# Fitting an antibody to a fungal CFEM protein

A tyrosine in a loop stands out on this patch of the target, an extracellular CFEM domain-containing membrane protein from Pyricularia. Our starting antibody Fv surrounds it with side chains from both its heavy chain (HC) and its light chain (LC).

Target sequence: MKTTFFALVGAVFATVALAGKTTSICMSVYNKQLTDSTICTKAGAEYLGNGICCIDSSKAIQKATYESNCDEQSGTVKDTGNACS

Starting Fv: VH: EVKLQESGAELVKPGASVKLSCKASGYTFTDYLMDWVKQRPGQGLEWIGNIDPEDGYINYNEKFKNKATLTVDTSSSTAYMQLSSLTSDDSAVYYCARLVFFDEDPTRSTIDFWGQGTSVTVSS VL: DIVMTQSQKFMSTSVGDRVSITCKASQNIYKHLSWYQQKPGKSPKPLIYWASNRHTGVPDRFTGSRSGTDFTLTISNVQSEDLADYFCEQDYRLPLTFGAGTKLELK

Backbone model:
């Protein structure tokens, strides 16, 4: 079982490895964030709106496909690193 | 009607600077990137860079990063390019050109409108 | 930088002919390719974007196509007003780069 969340709650934290799900964006060649949700959804990832994709790092094919979809649009993936579910 | 009106021809001496202008009309100036392109006889077209009038962000061709300075004045819908330390290699026609994106994606783009060009001649 | 190669500097044709102008990219650029027309003493005019889409007002006799990194502008039924320079341009990666151009001339 893979755990995909951080718990940041008080002094009684259960430490959870960040496994799998962080936010990414696709930046165009002109330094503009792409908002086409299909870059994300065609990779099987959850689209969070505003060009933000929730990438599950435990799914290597999902990440690679997202990068390929972004690359085809002349973009570059930027890992923004926020936990997402 | 979209129009890009470039400033007039320049005859300048080596070592000087020149500031070229490109006045846009017929569209919302801040909605499109403005590109600058150099054309020398027999050497084709070279992309200098572009500027986003919305936030002033500039993409430079590294070759021109120390030669050209791109600015905009949104109140007059005018883009500017300053060329510094002029040499004979800077003698060319310089175009401003509007970059358009098709659909919502800023990835399907082309230059859809070119100014008439400004001739710069650098001579001693 | 991505190099765009137009291997023919000149092409001779006659009115009514079909001509193909080629442009090769030095790497995969997908469909991030535009074609421009430039007549002597004039600024460039857009023809094709996204490898095969005609810009507004461009006659149907102009078509663009792609096979891998090879791009082709085809002009069917050449007219005298089509005699010009033709440039390809990639917008896949910065800096934007142009082909050296192909001049279409009358035989």
């Amino acid at each position: 079982m893979k755990t995909t969340f951080f718990a940041l709650v008080g002094a009684v934290f259960a430490t959870v490895a960040l496994a799998g799900k962080t936010t990414s964006i696709c930046m165009s060649v002109y330094n503009k964030q792409l908002t086409d949700s299909t870059i994300c959804t065609k990779a099987g990832a959850e689209y969070l709106g505003n060009g933000i994709c929730c990438i599950d790092s435990s799914k290597a094919i999902q990440k690679a496909t997202y990068e390929s979809n972004c690359d085809e649009q002349s973009g570059t993936v930027k890992d923004t690193g926020n936990a997402c579910s | 009607e979209v129009k890009l009106q470039e400033s007039g021809a320049e005859l300048v001496k080596p070592g000087a600077s020149v500031k070229l202008s490109c006045k846009a009309s017929g569209y919302t100036f801040t909605d499109y990137l403005m590109d600058w392109v150099k054309q020398r006889p027999g050497q084709g077209l070279e992309w200098i860079g572009n500027i986003d009038p919305e936030d002033g962000y500039i993409n430079y061709n590294e070759k021109f990063k120390n030669k050209a300075t791109l600015t905009v004045d949104t109140s007059s819908s005018t883009a500017y390019m300053q060329l510094s330390s002029l040499t004979s290699d800077d003698s060319a026609v310089y175009y401003c050109a509007r970059l358009v994106f098709f659909d919502e994606d800023p990835t399907r783009s082309t230059i859809d409108f070119w100014g008439q060009g400004t001739s710069v001649t650098v001579s001693s | 930088d991505i190099v765009m190669t137009q291997s023919q500097k000149f092409m001779s044709t006659s009115v009514g002919d079909r001509v193909s102008i080629t442009c090769k990219a030095s790497q995969n650029i997908y469909k991030h390719l535009s074609w421009y027309q430039q007549k002597p003493g004039k600024s460039p005019k857009p023809l094709i974007y996204w490898a095969s889409n005609r810009h507004t007002g461009v006659p149907d006799r102009f078509t663009g196509s792609r096979s891998g990194t090879d791009f082709t502008l085809t002009i069917s039924n050449v007219q005298s007003e089509d005699l010009a320079d033709y440039f390809c341009e990639q917008d896949y990666r910065l800096p934007l780069t142009f082909g050296a151009g192909t001049k279409l001339e009358l035989k």

The structures here, and every verdict on whether binding rises, falls or holds, come from computation rather than measurement. Numbering is sequential along each chain, and residues without an HC or LC label belong to the target.

That tyrosine, Tyr30, rests against HC Leu33, Leu99 and Phe101 and LC Leu94 and Leu96. Nearby, Lys32 pairs with HC Asp52, and CDR-H3 reaches toward Leu34 and Asp36. The light chain covers the stretch from Asp71 to Gly75. Each mutant is made from, and compared with, the best design so far: the incumbent.

## HC Asp105Asn/LC Arg93His

This mutant is a poorer predicted binder than the start. In CDR-H3, HC Asn105 removes a negative charge near Asp36 and hydrogen-bonds to Gln73, which looks favorable. In CDR-L3, however, LC Arg93 had a salt bridge to Asp71 and hydrogen bonds to the backbone of Ser74 and Gly75. The shorter histidine only grazes Val29, and that loss may outweigh any gain.

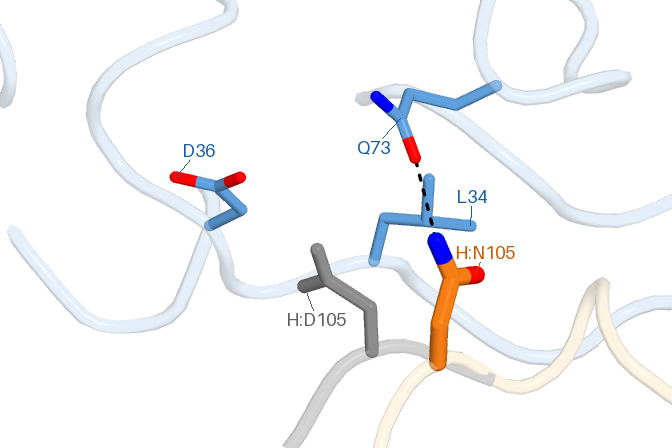
HC Asp105Asn near Leu34, Asp36 and Gln73, with the old side chain gray, the new one orange and target residues blue. These views use one predicted model apiece and draw its polar contacts as dashes; the text counts only contacts that most of the models share.

## HC Asp105Asn/LC Arg93Glu

Predicted affinity is lower here too. HC Asn105 again finds Gln73 and now also leans on Leu34. LC Glu93 loses the arginine's bonds, as one would expect of an acid replacing Asp71's positive partner.

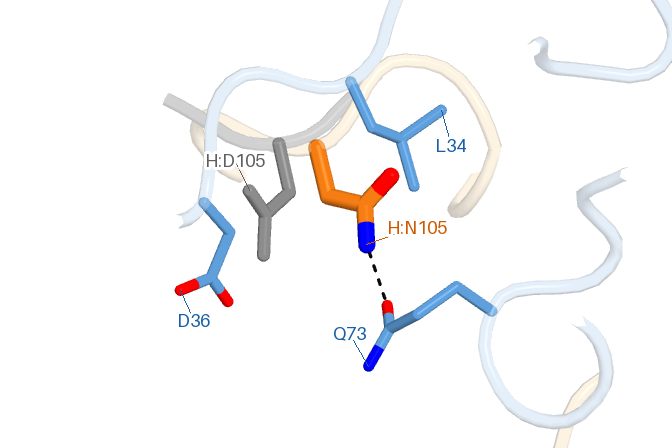
HC Asp105Asn with the target's Leu34, Asp36 and Gln73.

## LC Asp91Thr/Arg93Ser

These CDR-L3 substitutions are expected to hurt. LC Asp91 only skimmed Val29, Tyr30 and Ser74, so the arginine is the more conspicuous loss. Neither small replacement keeps a stable hold on the target, and CDR-L1 loses hydrogen bonds to Asp71 and Glu72.

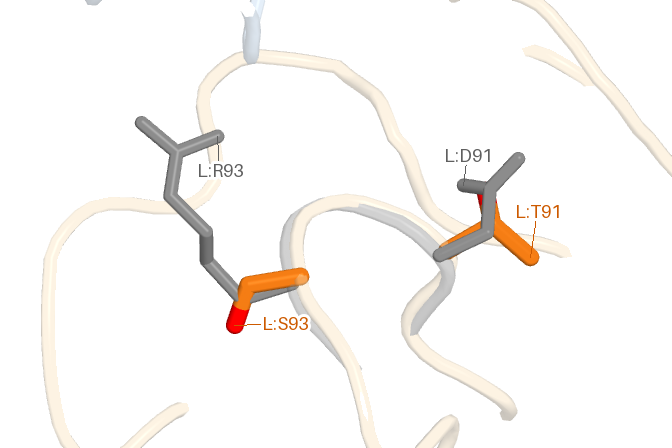
LC Asp91Thr/Arg93Ser, with the old binder laid onto the new pose and no target residue close enough to draw.

## HC Asp105Arg/LC Leu94Tyr

The mutant is far inferior by the score. An arginine near Asp36 sounds attractive, but the complex is too uncertain for its contacts to be read. LC Leu94 lay against Val29 and Tyr30, where a tyrosine might be too bulky, though either substitution could be responsible.

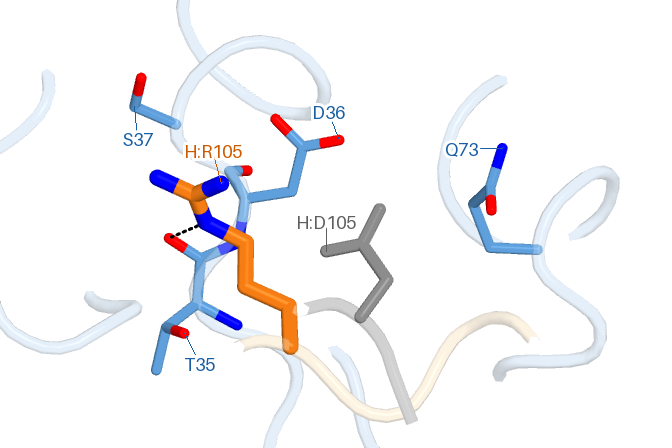
HC Asp105Arg with the target's Thr35, Asp36, Ser37 and Gln73.

## LC Asp91Ala/Arg93Lys

Predicted affinity falls. LC Ala91 stays at the margin of Tyr30 and Ser74. LC Lys93 keeps the salt bridge to Asp71 but loses the backbone hydrogen bonds to Ser74 and Gly75. Charge alone may be insufficient: arginine's broad guanidinium group can serve several acceptors over a wider span than lysine's amine.

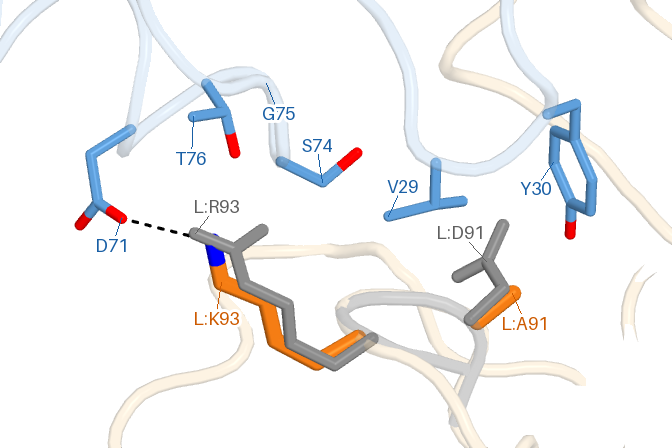
LC Asp91Ala/Arg93Lys with the target's Val29, Tyr30, Asp71 and Ser74 to Thr76.

## HC Asp52Gly

On its own, this CDR-H2 substitution makes a poorer predicted binder. Glycine gives up the salt bridge to Lys32 and offers no contact in return, which suggests that the lysine needs its acidic partner.

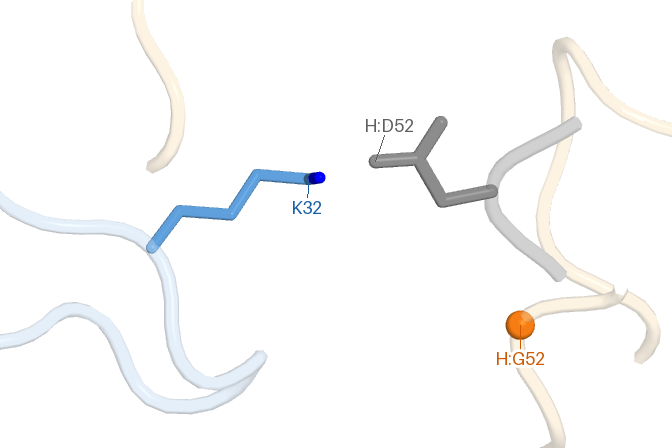
HC Asp52Gly beside the target's Lys32.

## LC Tyr30Asn

Shrinking this CDR-L1 residue is expected to hurt. The antibody's tyrosine covered Asp71 and Glu72 in the target's helix and hydrogen-bonded to Asp71. Asparagine manages only a bond to the Glu72 backbone, so the lost surface and reach probably matter.

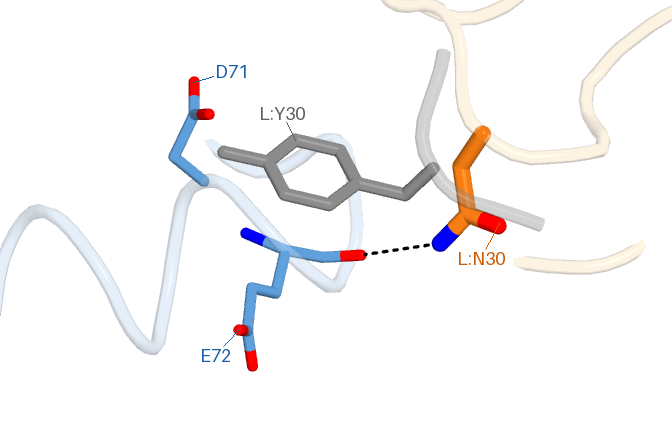
LC Tyr30Asn beside the target's Asp71 and Glu72.

## LC Tyr92Phe

Removing the hydroxyl leaves the mutant inferior by the score. The ring still rests on Asp71 and Ser74, but its hydrogen bond to Asp71 is gone, and LC His32 loses contacts with Glu72 and Gln73. This polar patch seems to prefer a ring that can hydrogen-bond.

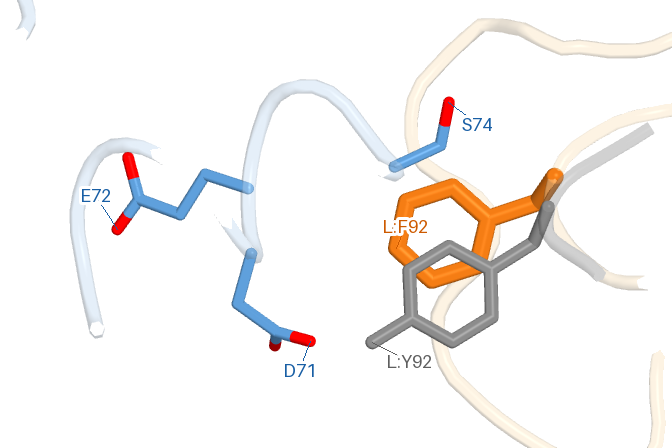
LC Tyr92Phe with the target's Asp71, Glu72 and Ser74.

## HC Tyr57Lys/LC Arg93Glu

Predicted affinity is much lower, and no reliable arrangement of the complex emerges. HC Tyr57 had rested against Asn31, while LC Arg93 held Asp71. Disturbing both ends of the site may be too much, but there are no trustworthy contacts to confirm it.

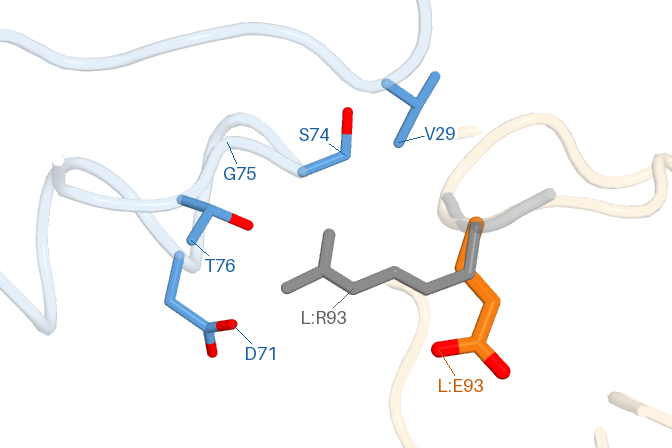
LC Arg93Glu with the target's Val29, Asp71, Ser74, Gly75 and Thr76.

## HC Asp103Asn

This mutant is a better predicted binder and becomes the incumbent. The CDR-H3 aspartate had no lasting contact with the target. Asparagine settles against Leu34 and hydrogen-bonds to Thr35 and to the backbone of Gln33 and Thr35. HC Phe101 also extends its contacts to Ser28 and Lys32.

The side chains are almost the same size, so the gain plausibly comes from chemistry. An amide can donate hydrogen bonds as well as accept them, and it brings no negative charge toward Asp36.

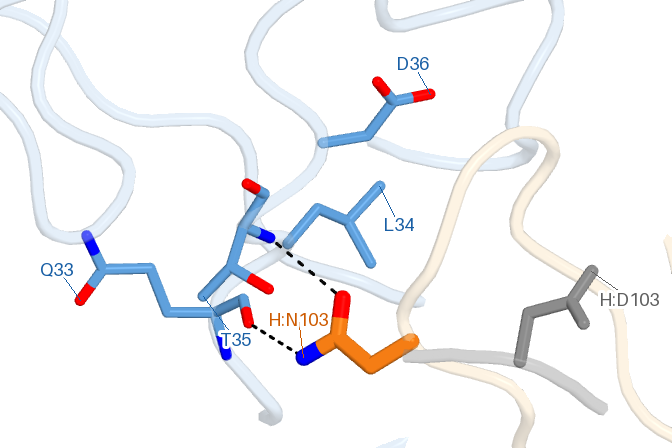
HC Asp103Asn with the target's Gln33 to Asp36, the old binder laid onto the new pose.

## HC Glu104Lys/LC Leu96Val

Against the new incumbent, this pair is expected to hurt. HC Glu104 only brushed Asp36, and the lysine finds no salt bridge there. LC position 96 remains at the edge of Tyr30. The substituted residues explain little, although HC Phe101 does lose contact with Ser28 and Leu34.

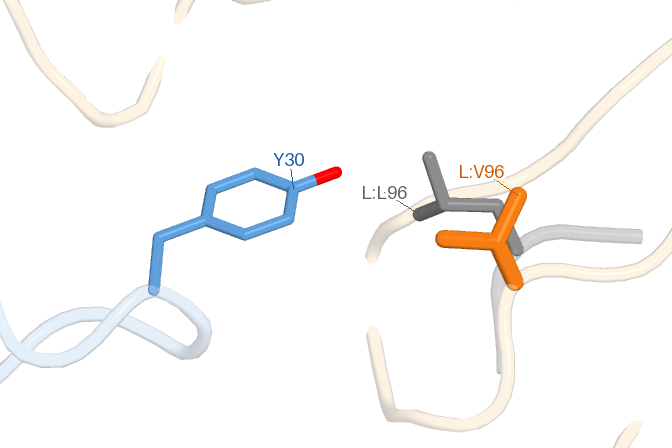
LC Leu96Val beside the target's Tyr30.

## HC Thr107Gly/LC Tyr92His

The pair is superior by the score, and both substitutions join HC Asn103 in the incumbent. LC His92 stays against Asp71 and Ser74, trading the tyrosine's hydrogen bonds to Asp71 for bonds to Ser74. Unlike phenylalanine, it is a ring with polar atoms to offer. LC Tyr30 now bonds to Asp71, and LC His32 to Ser74.

HC Gly107 largely gives up the threonine's hold on Leu34 and Gln73, and HC Asn103 loses its bonds to the target backbone. The light chain's gains are the more visible, but neither substitution can be credited alone.

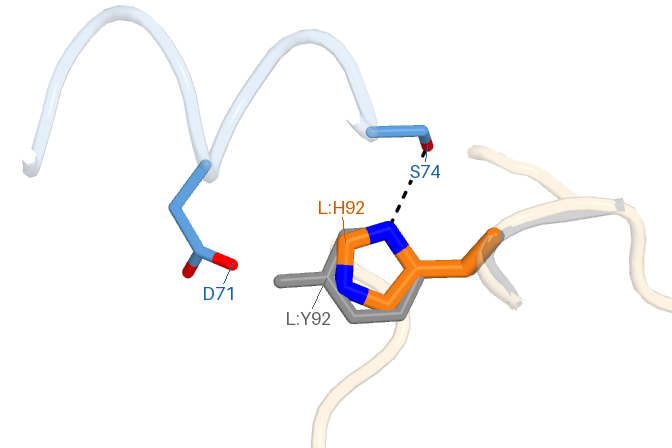
LC Tyr92His with the target's Asp71 and Ser74.

## HC Leu99Arg/LC Tyr30Lys

Predicted affinity drops. HC Arg99 keeps the leucine's contact with the target's Tyr30 and adds a hydrogen bond, while LC Lys30 makes a salt bridge to Asp71 and still lies along Glu72. These contacts do not explain the decline. Burying a charge among hydrophobic neighbors may be costly, as may losing the CDR-L1 ring.

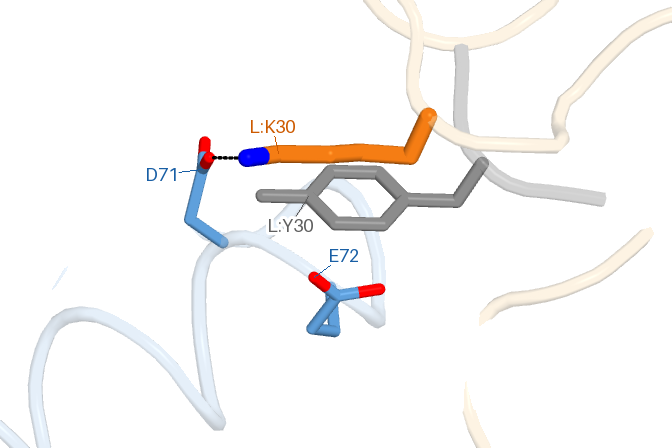
LC Tyr30Lys beside the target's Asp71 and Glu72.

## HC Glu104Tyr/Pro106Gly

These CDR-H3 substitutions are expected to help, and both carry forward into the incumbent. Neither old residue was holding the target. HC Tyr104 only skims Thr35 and Asp36, but HC Gly106 makes a backbone hydrogen bond to Asp36. Around them, HC Asn103 regains the Gln33 backbone, the HC Gly107 backbone bonds to Gln73, and HC Glu54 pairs with Lys32.

Glycine has the backbone NH that proline lacks and may let the loop settle more closely. Removing an acid near Asp36 could also contribute, although the mutant with lysine at HC 104 suggests that this is no guarantee.

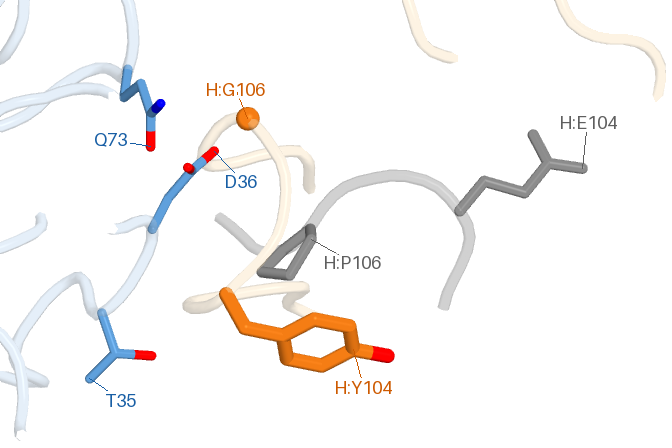
HC Glu104Tyr/Pro106Gly with the target's Thr35, Asp36 and Gln73, the old binder laid onto the new pose.

## HC Leu99Ile/Asp105Tyr

The result is a poorer predicted binder. HC Ile99 still touches Tyr30. HC Tyr105 replaces the acid near Asp36, lying against Thr35 and Asp36 and pairing with their backbone. Meanwhile HC Phe101 loses Ser28, Lys32 and Leu34, so the local gain may come at the expense of the wider loop's fit.

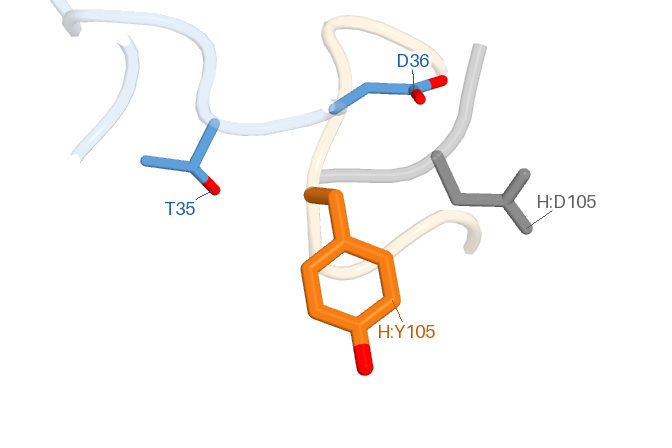
HC Asp105Tyr with the target's Thr35 and Asp36, the old binder laid onto the new pose.

## HC Asp52Glu/LC Asp91Glu

Predicted affinity is essentially unchanged, so the incumbent stays. HC Glu52 preserves the salt bridge to Lys32, though HC Glu54 loses its own. LC Glu91 remains peripheral to Tyr30 and Ser74. Set beside the glycine mutant, this suggests that charge matters more than exact length at HC 52.

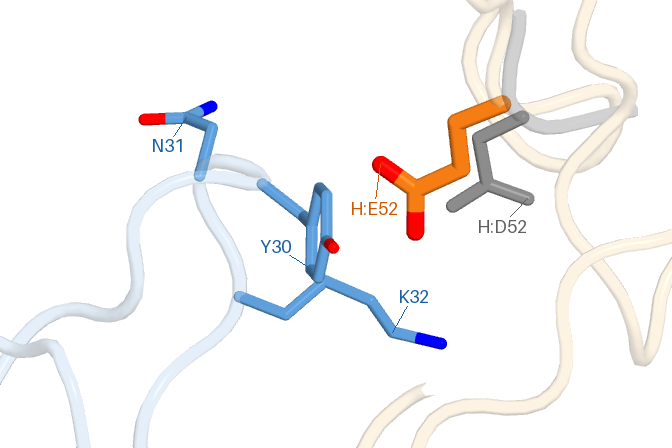
HC Asp52Glu with the target's Tyr30, Asn31 and Lys32.

## HC Asn50Phe/Asn59Tyr

This CDR-H2 pair is about level by the score and is not kept. HC Phe50 turns a glancing contact with Tyr30 into a firm one, while HC Tyr59 loses the asparagine's slight touch on Val29 and Tyr30. Extra aromatic bulk brings no apparent net benefit here.

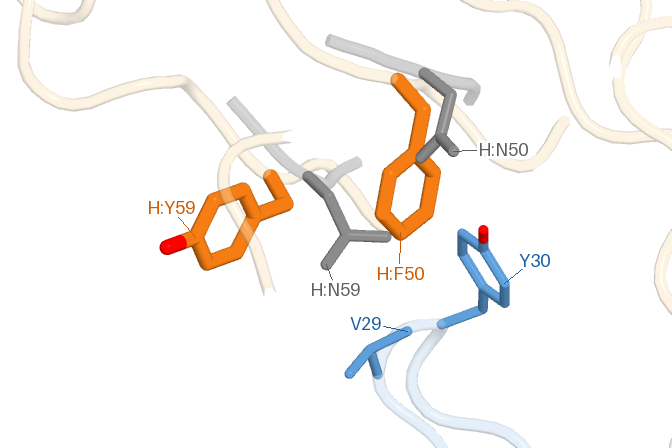
HC Asn50Phe/Asn59Tyr with the target's Val29 and Tyr30.

## The design and its target

The best design carries HC Asp103Asn/Glu104Tyr/Pro106Gly/Thr107Gly and LC Tyr92His. It is a far better predicted binder than the start, and its interface is modelled with confidence.

Final Fv: VH: EVKLQESGAELVKPGASVKLSCKASGYTFTDYLMDWVKQRPGQGLEWIGNIDPEDGYINYNEKFKNKATLTVDTSSSTAYMQLSSLTSDDSAVYYCARLVFFNYDGGRSTIDFWGQGTSVTVSS VL: DIVMTQSQKFMSTSVGDRVSITCKASQNIYKHLSWYQQKPGKSPKPLIYWASNRHTGVPDRFTGSRSGTDFTLTISNVQSEDLADYFCEQDHRLPLTFGAGTKLELK

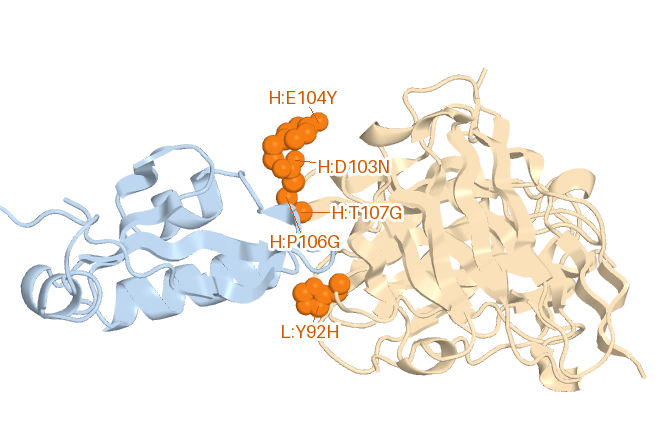
The whole final complex, with the target pale blue, the binder pale orange and side chains that differ from the start as orange spheres.

Around the target's Tyr30, the predictions favor keeping the hydrophobic set of HC Leu33, Leu99 and Phe101, with a hydrogen bond from HC Ser109. Lys32 wants an acid at HC 52, while HC Tyr57 covers Asn31 and LC Leu94 covers Val29. Along Gln33 to Asp36, the favored CDR-H3 has a neutral amide at 103 and, as tested in pairs, tyrosine at 104 and glycines at 106 and 107 that bond through their backbones.

From Asp71 to Thr76, the predictions favor side chains that both cover the surface and hydrogen-bond to it: tyrosine at LC 30, histidine at LC 32, a polar ring at LC 92 and arginine at LC 93.

They argue against removing the charge at HC 52, shrinking LC Tyr30 or placing a purely hydrophobic ring at LC 92. Every mutant that replaces LC Arg93 or HC Asp105 also has lower predicted affinity, though always with a second substitution present. HC Asp105 still sits near the similarly charged Asp36, and whether replacing it alone would help remains open.